# Side-chain changes in a minibinder against a VOC family protein

The target is a VOC family protein from Bacillota, possibly a single domain of it, with this sequence: MKRRIIMEFSGICIMTDDAPRLVEFYKTVFQIEPFVEGSHYDFGKIAIYDPGDVEVVKTKNIWLQCFTVDIDALYERLLQEIPGVEIITPPQRRPWGAYSFQFADPDGNKIAVAQQDNYQEE

The starting binder is a helical miniprotein of 64 residues: SRRERLRRKRREIIRRLQKYLAKESGKDYSGYTASQVLEAARKVLKDSIPKMIDIFLYLKQYRV

The target's site combines strands carrying Trp63, Gln65, Phe67, Arg94, Ser100 and Gln102 with loops carrying Pro95, Trp96, Asp117 and Tyr119. The binder faces it with helices 1 and 3.

All structures and binding outcomes here are computed predictions, not measurements. Each design makes changes to the running best, initially the starting binder.

## 1. Arg2Lys/Arg8Trp/Asp54Leu

In binder helix 1, Arg2 grazes target Tyr119 and Arg8 has no lasting contact. Asp54, in helix 3, hydrogen-bonds to target Trp96 and Ser100. Is this design predicted to bind worse?

Yes, far worse, and it cannot be placed reliably on the target. Leucine's side chain cannot make aspartate's hydrogen bonds, a plausible cause, though the other changes may contribute.

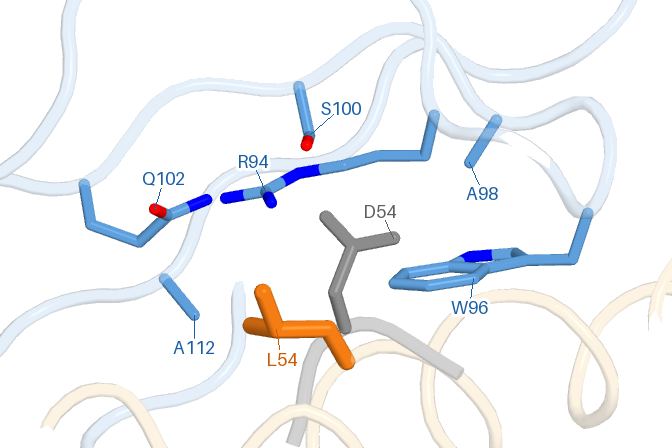
Asp54Leu near target Arg94, Trp96 and Ser100, with the old side chain gray, the new one orange and target residues blue. Only one of the repeated predictions is pictured each time, with dashes for its possible hydrogen bonds; some don't hold up in repeat predictions, and the text doesn't count them.

## 2. Leu6Ala/Ile55Asn/Leu57Arg

Binder Leu6 has no steady partner. In helix 3, Ile55 touches target Trp96, while Leu57 rests on target Gln65, Phe67 and Ala112 through Ala114. Do these changes improve predicted binding?

No, they make it much worse, leaving no dependable model of the complex. Burying polar or charged groups where hydrocarbon side chains fit is probably costly.

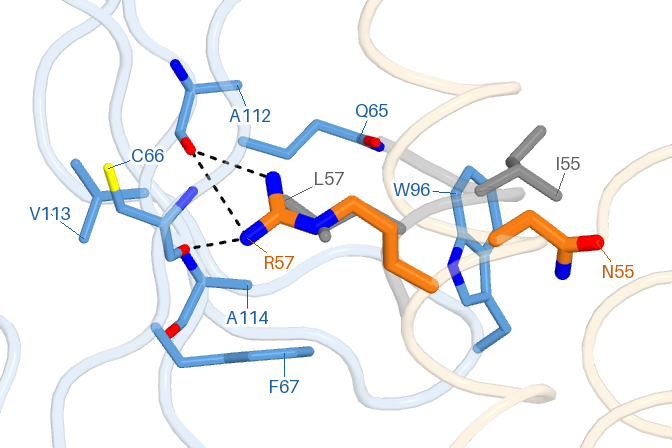
Leu57Arg and Ile55Asn with target Gln65, Phe67, Trp96 and Ala114.

## 3. Arg16Lys/Tyr20Phe/Leu57Phe

From binder helix 1, Arg16 touches target Trp96, and Tyr20 touches target Pro95 and Trp96. Leu57 sits on the target's strands. Should this design bind less or more avidly than the running best?

Less avidly, by prediction. Binder Lys16 and Phe20 keep the same partners, but Phe57 trades target Ala112 and Val113 for Cys66. Binder Pro50 loses its backbone hydrogen bond to target Gln102, and Lys60 leaves target Phe67, suggesting that the larger ring unsettles helix 3.

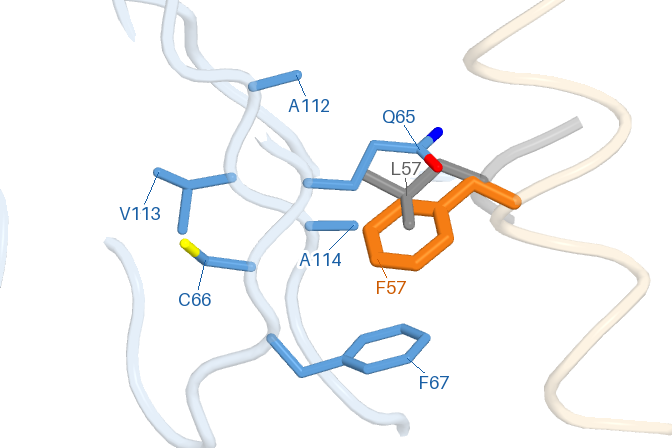
Leu57Phe with target Gln65, Cys66, Phe67 and Ala112 through Ala114.

## 4. Arg5Met/Tyr58Lys/Gln61Phe

Binder Arg5 touches target Tyr119 and Glu122. In helix 3, Tyr58 lies along target Trp96 through Ala98, hydrogen-bonding to Asp117 and the Gly97 backbone. Binder Gln61 touches target Phe67 and hydrogen-bonds to the backbone of Gln115 and Asp117. What outcome would you anticipate?

A steep decline in predicted binding, with no clear docking arrangement. Losing the tyrosine ring and these hydrogen bonds together probably loosens this end of helix 3.

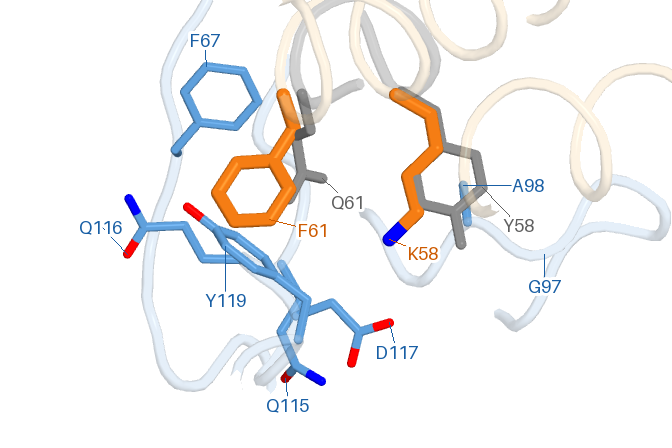
Gln61Phe and Tyr58Lys with target Phe67, Gly97, Gln115 and Asp117.

## 5. Ser1Pro/Arg2Gln/Leu17Lys

At the binder's tip, Ser1 has no regular contact and Arg2 brushes target Tyr119. Further along helix 1, Leu17 presses against target Trp96. Would the modelled complex become more or less stable?

Much less stable, with the binder's position uncertain. The likeliest reason is that lysine brings a charge into hydrophobic packing around the target's tryptophan.

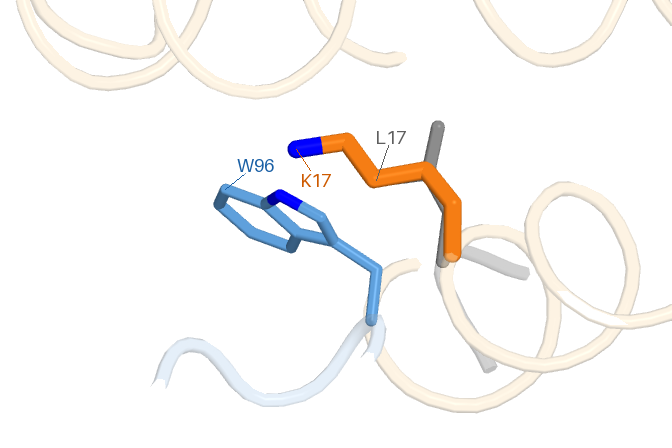
Leu17Lys beside target Trp96.

## 6. Tyr20Ala/Ile53Leu/Asp54Ser

Binder Tyr20 covers target Pro95 and Trp96. In helix 3, Ile53 meets target Trp63, and Asp54 hydrogen-bonds to target Trp96 and Ser100. Would these changes be expected to mature affinity?

No, they erode predicted affinity, and the new contacts cannot be read reliably. Alanine removes a ring, and serine may be too short to replace aspartate's bonds.

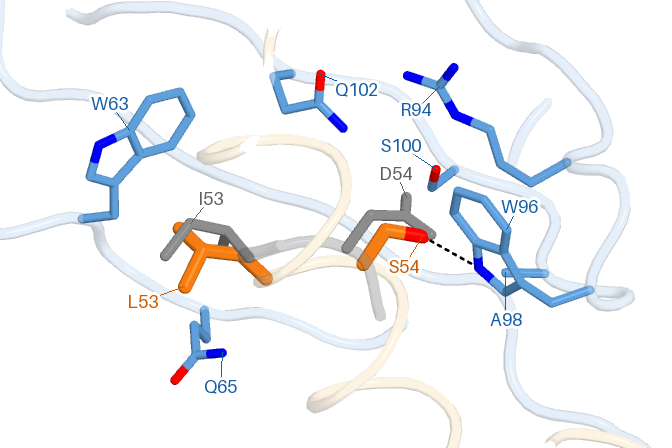
Asp54Ser and Ile53Leu with target Trp63, Trp96 and Ser100.

## 7. Leu17Val/Tyr58Thr/Gln61Thr

Binder Leu17 and Tyr58 both touch target Trp96, while binder Tyr58 and Gln61 hydrogen-bond to the target's backbone. Is this design going to bind worse in the prediction?

Yes, far worse, and no convincing complex emerges. All the replacements are shorter and beta-branched, so they may both fall short of the target and weaken the helices.

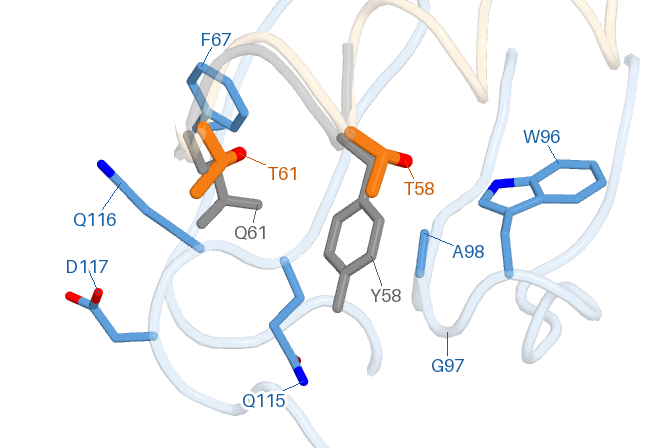
Tyr58Thr and Gln61Thr with target Phe67, Trp96, Gly97 and Asp117.

## 8. Tyr20Met/Ile49Val/Asp54Asn

Binder Tyr20 lies against target Pro95 and Trp96, Ile49 skims target Trp63, and Asp54 bonds to target Trp96 and Ser100. Do these changes improve predicted binding?

No, they make it worse, and the binding geometry is unresolved. Asparagine resembles aspartate in shape, so the lost charge may matter, as may the lost ring at binder position 20.

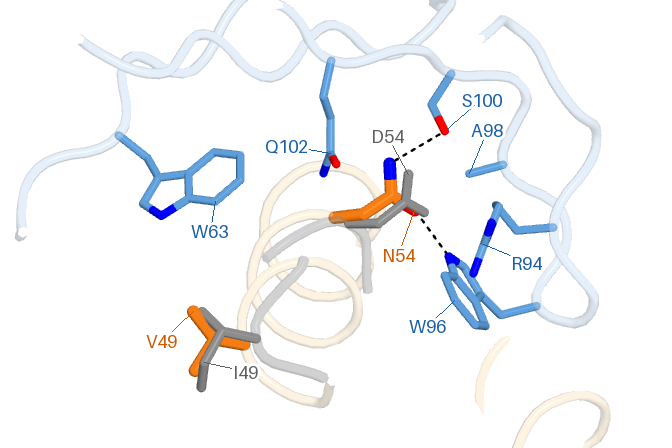
Asp54Asn and Ile49Val with target Trp63, Arg94, Trp96 and Ser100.

## 9. Ile53Leu/Asp54Thr/Leu57Phe

Along binder helix 3, Ile53 touches target Trp63, Asp54 bonds to target Trp96 and Ser100, and Leu57 nestles by target Phe67 and Ala114. Should this design bind less or more avidly?

Much less avidly, by prediction, with no trustworthy placement. Crowding by phenylalanine, as suspected in design 3, may compound the loss of aspartate.

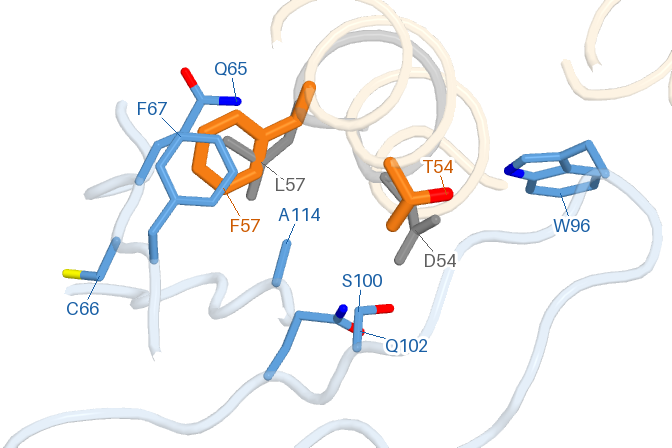
Leu57Phe and Asp54Thr with target Phe67, Trp96, Ser100 and Ala114.

## 10. Arg2Phe/Asp54Tyr/Ile55Trp

Binder Arg2 only brushes target Tyr119. Binder Asp54 and Ile55 both lie against target Trp96, the aspartate also hydrogen-bonding to it. What would you anticipate for binding?

A large predicted decline, without a settled binding mode. Bulky rings probably crowd the target's Trp96 loop while sacrificing the aspartate's bonds.

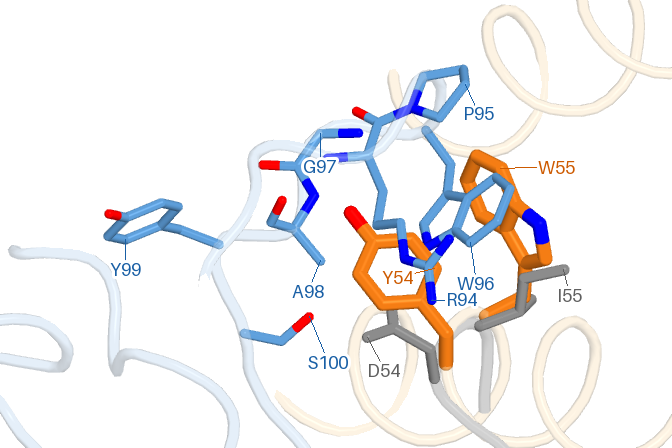
Asp54Tyr and Ile55Trp, laid onto the earlier design's pose, with target Arg94, Trp96 and Ser100.

## 11. Arg5Tyr/Lys51Arg/Gln61Leu

Binder Arg5 touches target Tyr119 and Glu122, and Lys51, in helix 3, touches target Trp96. Binder Gln61 meets target Phe67 and bonds to the backbone of Gln115 and Asp117. Would the modelled complex become more or less stable?

More stable, and this becomes the running best. Binder Tyr5 hydrogen-bonds to target Asp117 and rests on Tyr119. Binder Leu61 gives up the backbone bonds but fits against target Phe67 and Gln116, and binder Ile49 settles onto target Trp63. Binder Arg51 stays on target Trp96, close to the like charge of Arg94. The new bond and packing may outweigh the costs, though no single change can be credited.

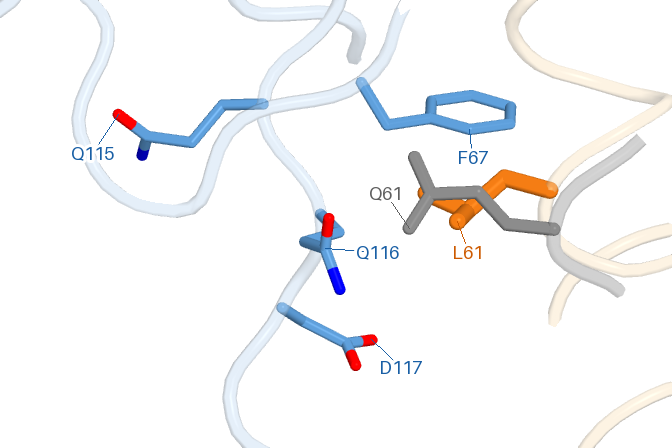
Gln61Leu with target Phe67, Gln115, Gln116 and Asp117.

## 12. Leu17Val/Ile55Val/Tyr62Asp

Binder Leu17 and Ile55 contact target Trp96, while Tyr62, late in helix 3, touches and hydrogen-bonds to target Asp117. Would these count as affinity-maturing changes?

No, predicted affinity erodes sharply. Binder Val55 still reaches target Trp96, but Val17 and Asp62 have no steady partners. Binder Asp54 and Tyr58 lose their bonds to target Trp96 and Gly97 respectively, and new contacts from binder Lys60 and Val64 do not compensate. Smaller side chains probably loosen the hold on the loop, and the new aspartate may repel target Asp117.

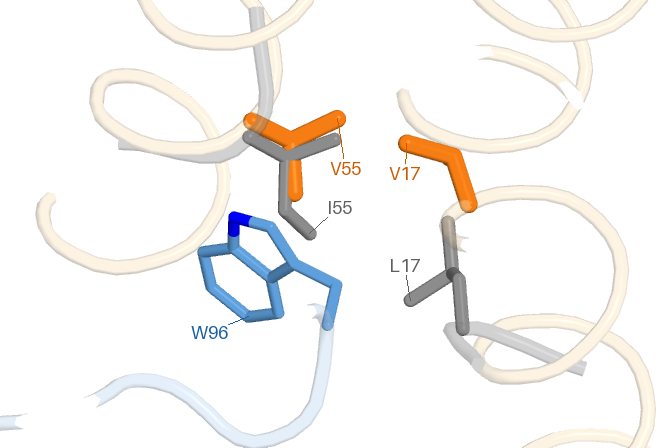
Ile55Val and Leu17Val beside target Trp96.

## 13. Ile13Val/Lys60Arg/Leu61Gln

Binder Ile13, in helix 1, grazes target Trp96. Binder Lys60 and Leu61 touch target Phe67, the leucine also reaching Gln116. Is this design predicted to bind worse?

No, about equally, so design 11 remains the running best. Binder Val13 and Arg60 keep the same partners, while Gln61 touches target Phe67 and regains its bond to the Asp117 backbone. Hydrogen bonding and hydrophobic packing may be comparable options at position 61.

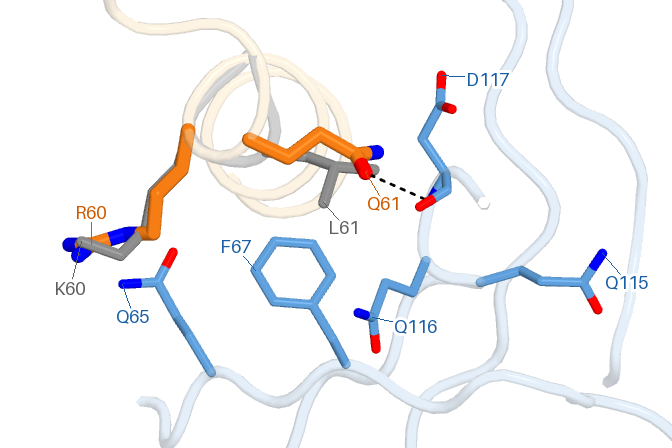
Leu61Gln and Lys60Arg with target Phe67, Gln116 and Asp117.

## 14. Leu6Lys/Ile53Met/Phe56Leu

Binder Ile53 rests on target Trp63. Neither Leu6 in helix 1 nor Phe56 in helix 3 consistently reaches the target. Do these changes improve predicted binding?

Yes, and all are carried forward in the new running best. Binder Met53 stays on target Trp63, while Lys6 and Leu56 remain off the interface. Binder Tyr5 adds packing against target Asp117, Arg51 is no longer close to target Arg94, and Lys60 leaves target Phe67. Flexible methionine may seat the helix better, but the contacts do not clearly explain the gain.

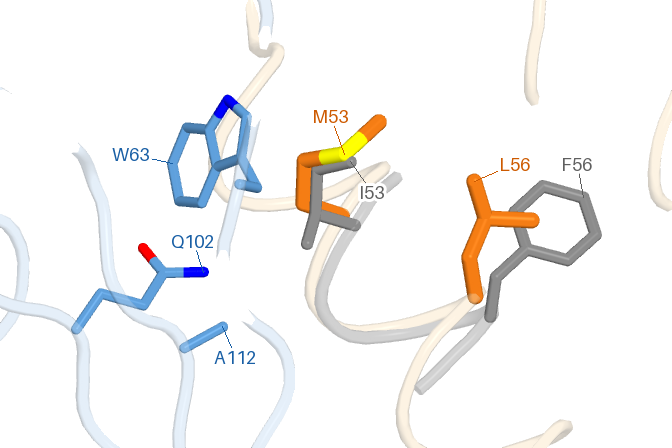
Ile53Met and Phe56Leu with target Trp63, Gln102 and Ala112.

## 15. Arg2Met/Leu17Phe/Tyr62Leu

Binder Arg2 now rests on target Tyr119, Leu17 touches target Trp96, and Tyr62 bonds to target Asp117. Should this design bind less or more avidly than the running best?

Far less avidly, by prediction. Binder Met2 and Phe17 keep their partners, but Leu62 disengages. Binder Pro50 and Tyr58 lose packing on target Trp63 and Trp96 respectively, and the running best's salt bridge from Asp54 to target Arg94 breaks. The missing hydroxyl and added bulk may both contribute.

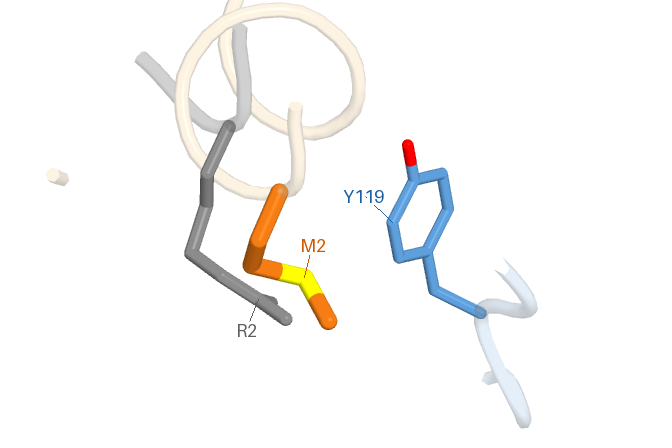
Arg2Met beside target Tyr119.

## 16. Ile13Phe/Arg16Ser/Asp54Phe

Binder Ile13 skims target Trp96, and Arg16 lies against target Trp96 and Gly97. Binder Asp54 pairs with target Arg94 and hydrogen-bonds to Trp96 and Ser100. What outcome would you anticipate?

A severe decline in predicted binding, with no reliable complex. Phenylalanine can replace none of aspartate's polar interactions, which probably accounts for part of the loss.

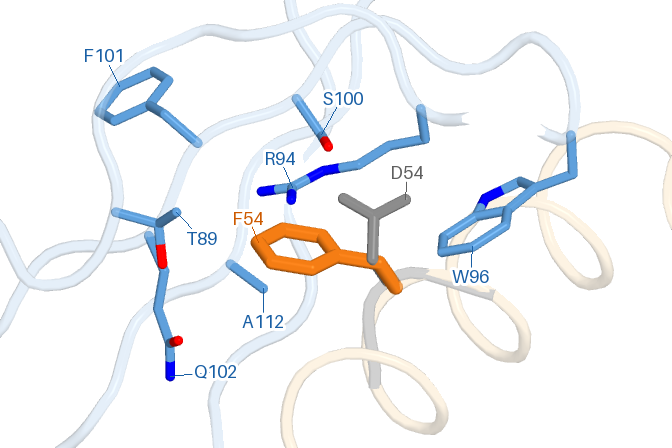
Asp54Phe with target Arg94, Trp96, Ser100 and Gln102.

## 17. Asp54Phe/Ile55Met/Tyr58Asn

All three binder residues touch target Trp96. Asp54 also bonds to target Arg94, Trp96 and Ser100, and Tyr58 to the target's Gly97 backbone. Would the modelled complex become more or less stable?

Far less stable, and its arrangement is in doubt. Removing both carboxylate and tyrosine ring likely dismantles much of the grip on this loop.

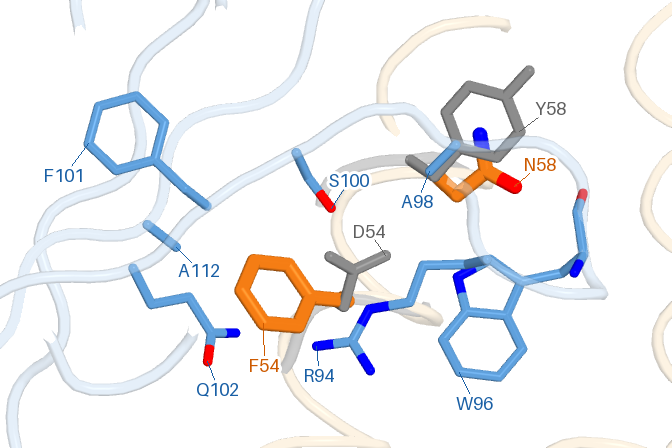
Asp54Phe and Tyr58Asn, laid onto the earlier design's pose, with target Arg94, Trp96, Ala98 and Ser100.

## 18. Arg16Ser/Pro50Gln/Asp54Asn

Binder Arg16 touches target Trp96 and Gly97, Pro50 rests on target Trp63, and Asp54 forms the salt bridge with target Arg94. Would these changes be expected to mature affinity?

No, predicted affinity falls greatly. Binder Asn54 still hydrogen-bonds to target Trp96 and Ser100 but has no salt bridge. Binder Gln50 leaves target Trp63 for Thr89 and Arg94, Ser16 retains only target Trp96, and Leu17 loses that contact. Binder Arg51 again approaches target Arg94. Hydrogen bonds alone may not replace the charge, although lost packing could matter as much.

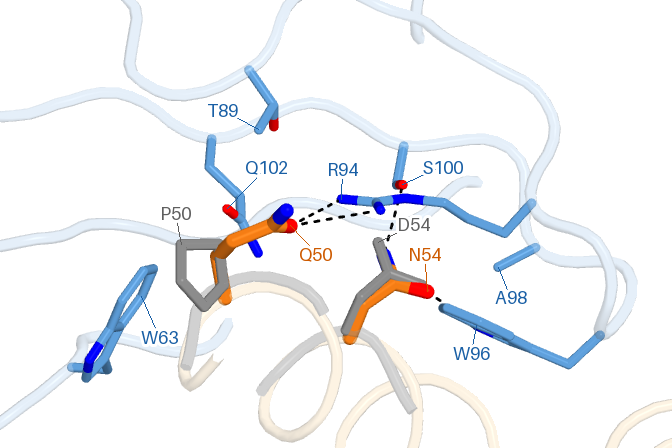
Asp54Asn and Pro50Gln with target Trp63, Thr89, Arg94 and Trp96.

## 19. Arg2Phe/Leu17Phe/Ile55Phe

Binder Arg2 touches target Tyr119, while binder Leu17 and Ile55 meet target Trp96. Is this design predicted to bind worse?

Yes, far worse. Each phenylalanine keeps its predecessor's partner, and binder Met53 and Asp54 gain contacts with target Gln65 and Gln102 respectively. However, binder Pro50 leaves target Trp63, and target Trp96 loses both its packing with binder Arg51 and its bond to Asp54. The larger rings probably distort a close fit.

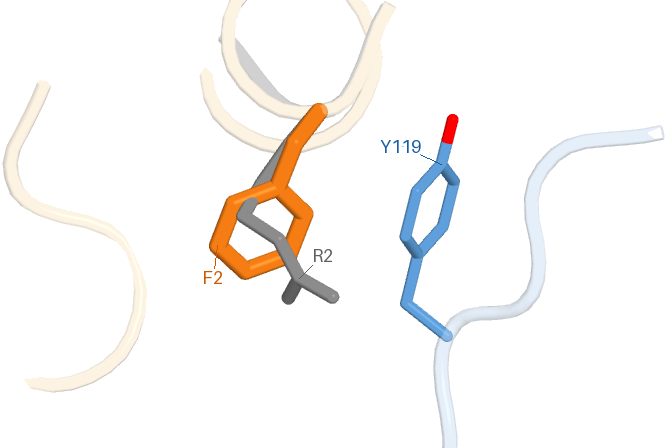
Arg2Phe beside target Tyr119.

## What the target wants from a binder

The overall best is design 14, carrying Arg5Tyr/Leu6Lys/Lys51Arg/Ile53Met/Phe56Leu/Gln61Leu and predicted to bind far better than the start: SRREYKRRKRREIIRRLQKYLAKESGKDYSGYTASQVLEAARKVLKDSIPRMMDILLYLKLYRV

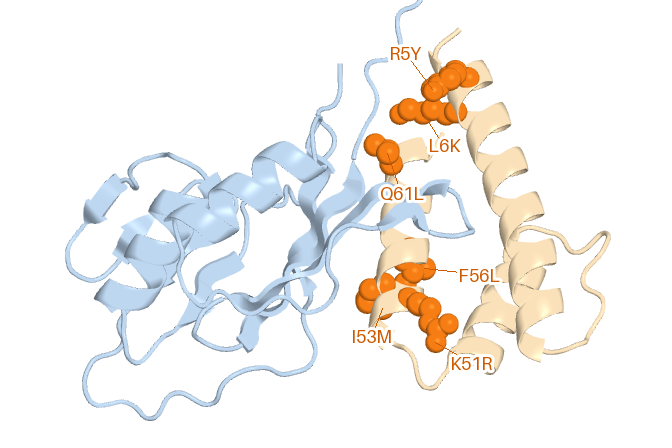
The whole final complex, with the target pale blue, the binder pale orange and side chains that differ from the start as orange spheres.

Because changes come in groups, preferences at single positions are inferences. The predictions favor a snug enclosure of target Trp96 by binder Arg16, Leu17, Tyr20, Arg51, Ile55 and Tyr58, with medium-sized aliphatic side chains at 17 and 55. They also favor aspartate at binder position 54, engaging target Arg94, Trp96 and Ser100. Every design that replaces it fares worse.

Over the strands, they favor binder Ile49, Pro50 and Met53 on target Trp63, and Leu57 beside target Phe67 and Ala114. Tyrosines at binder positions 5 and 62 offer hydroxyls to target Asp117, while position 61 appears to accept leucine or glutamine.

The predictions argue against charged, polar or aromatic replacements at binder positions 17, 55 and 57, and against shortening the side chains that enclose target Trp96. They favor preserving that core and adjusting the residues around it.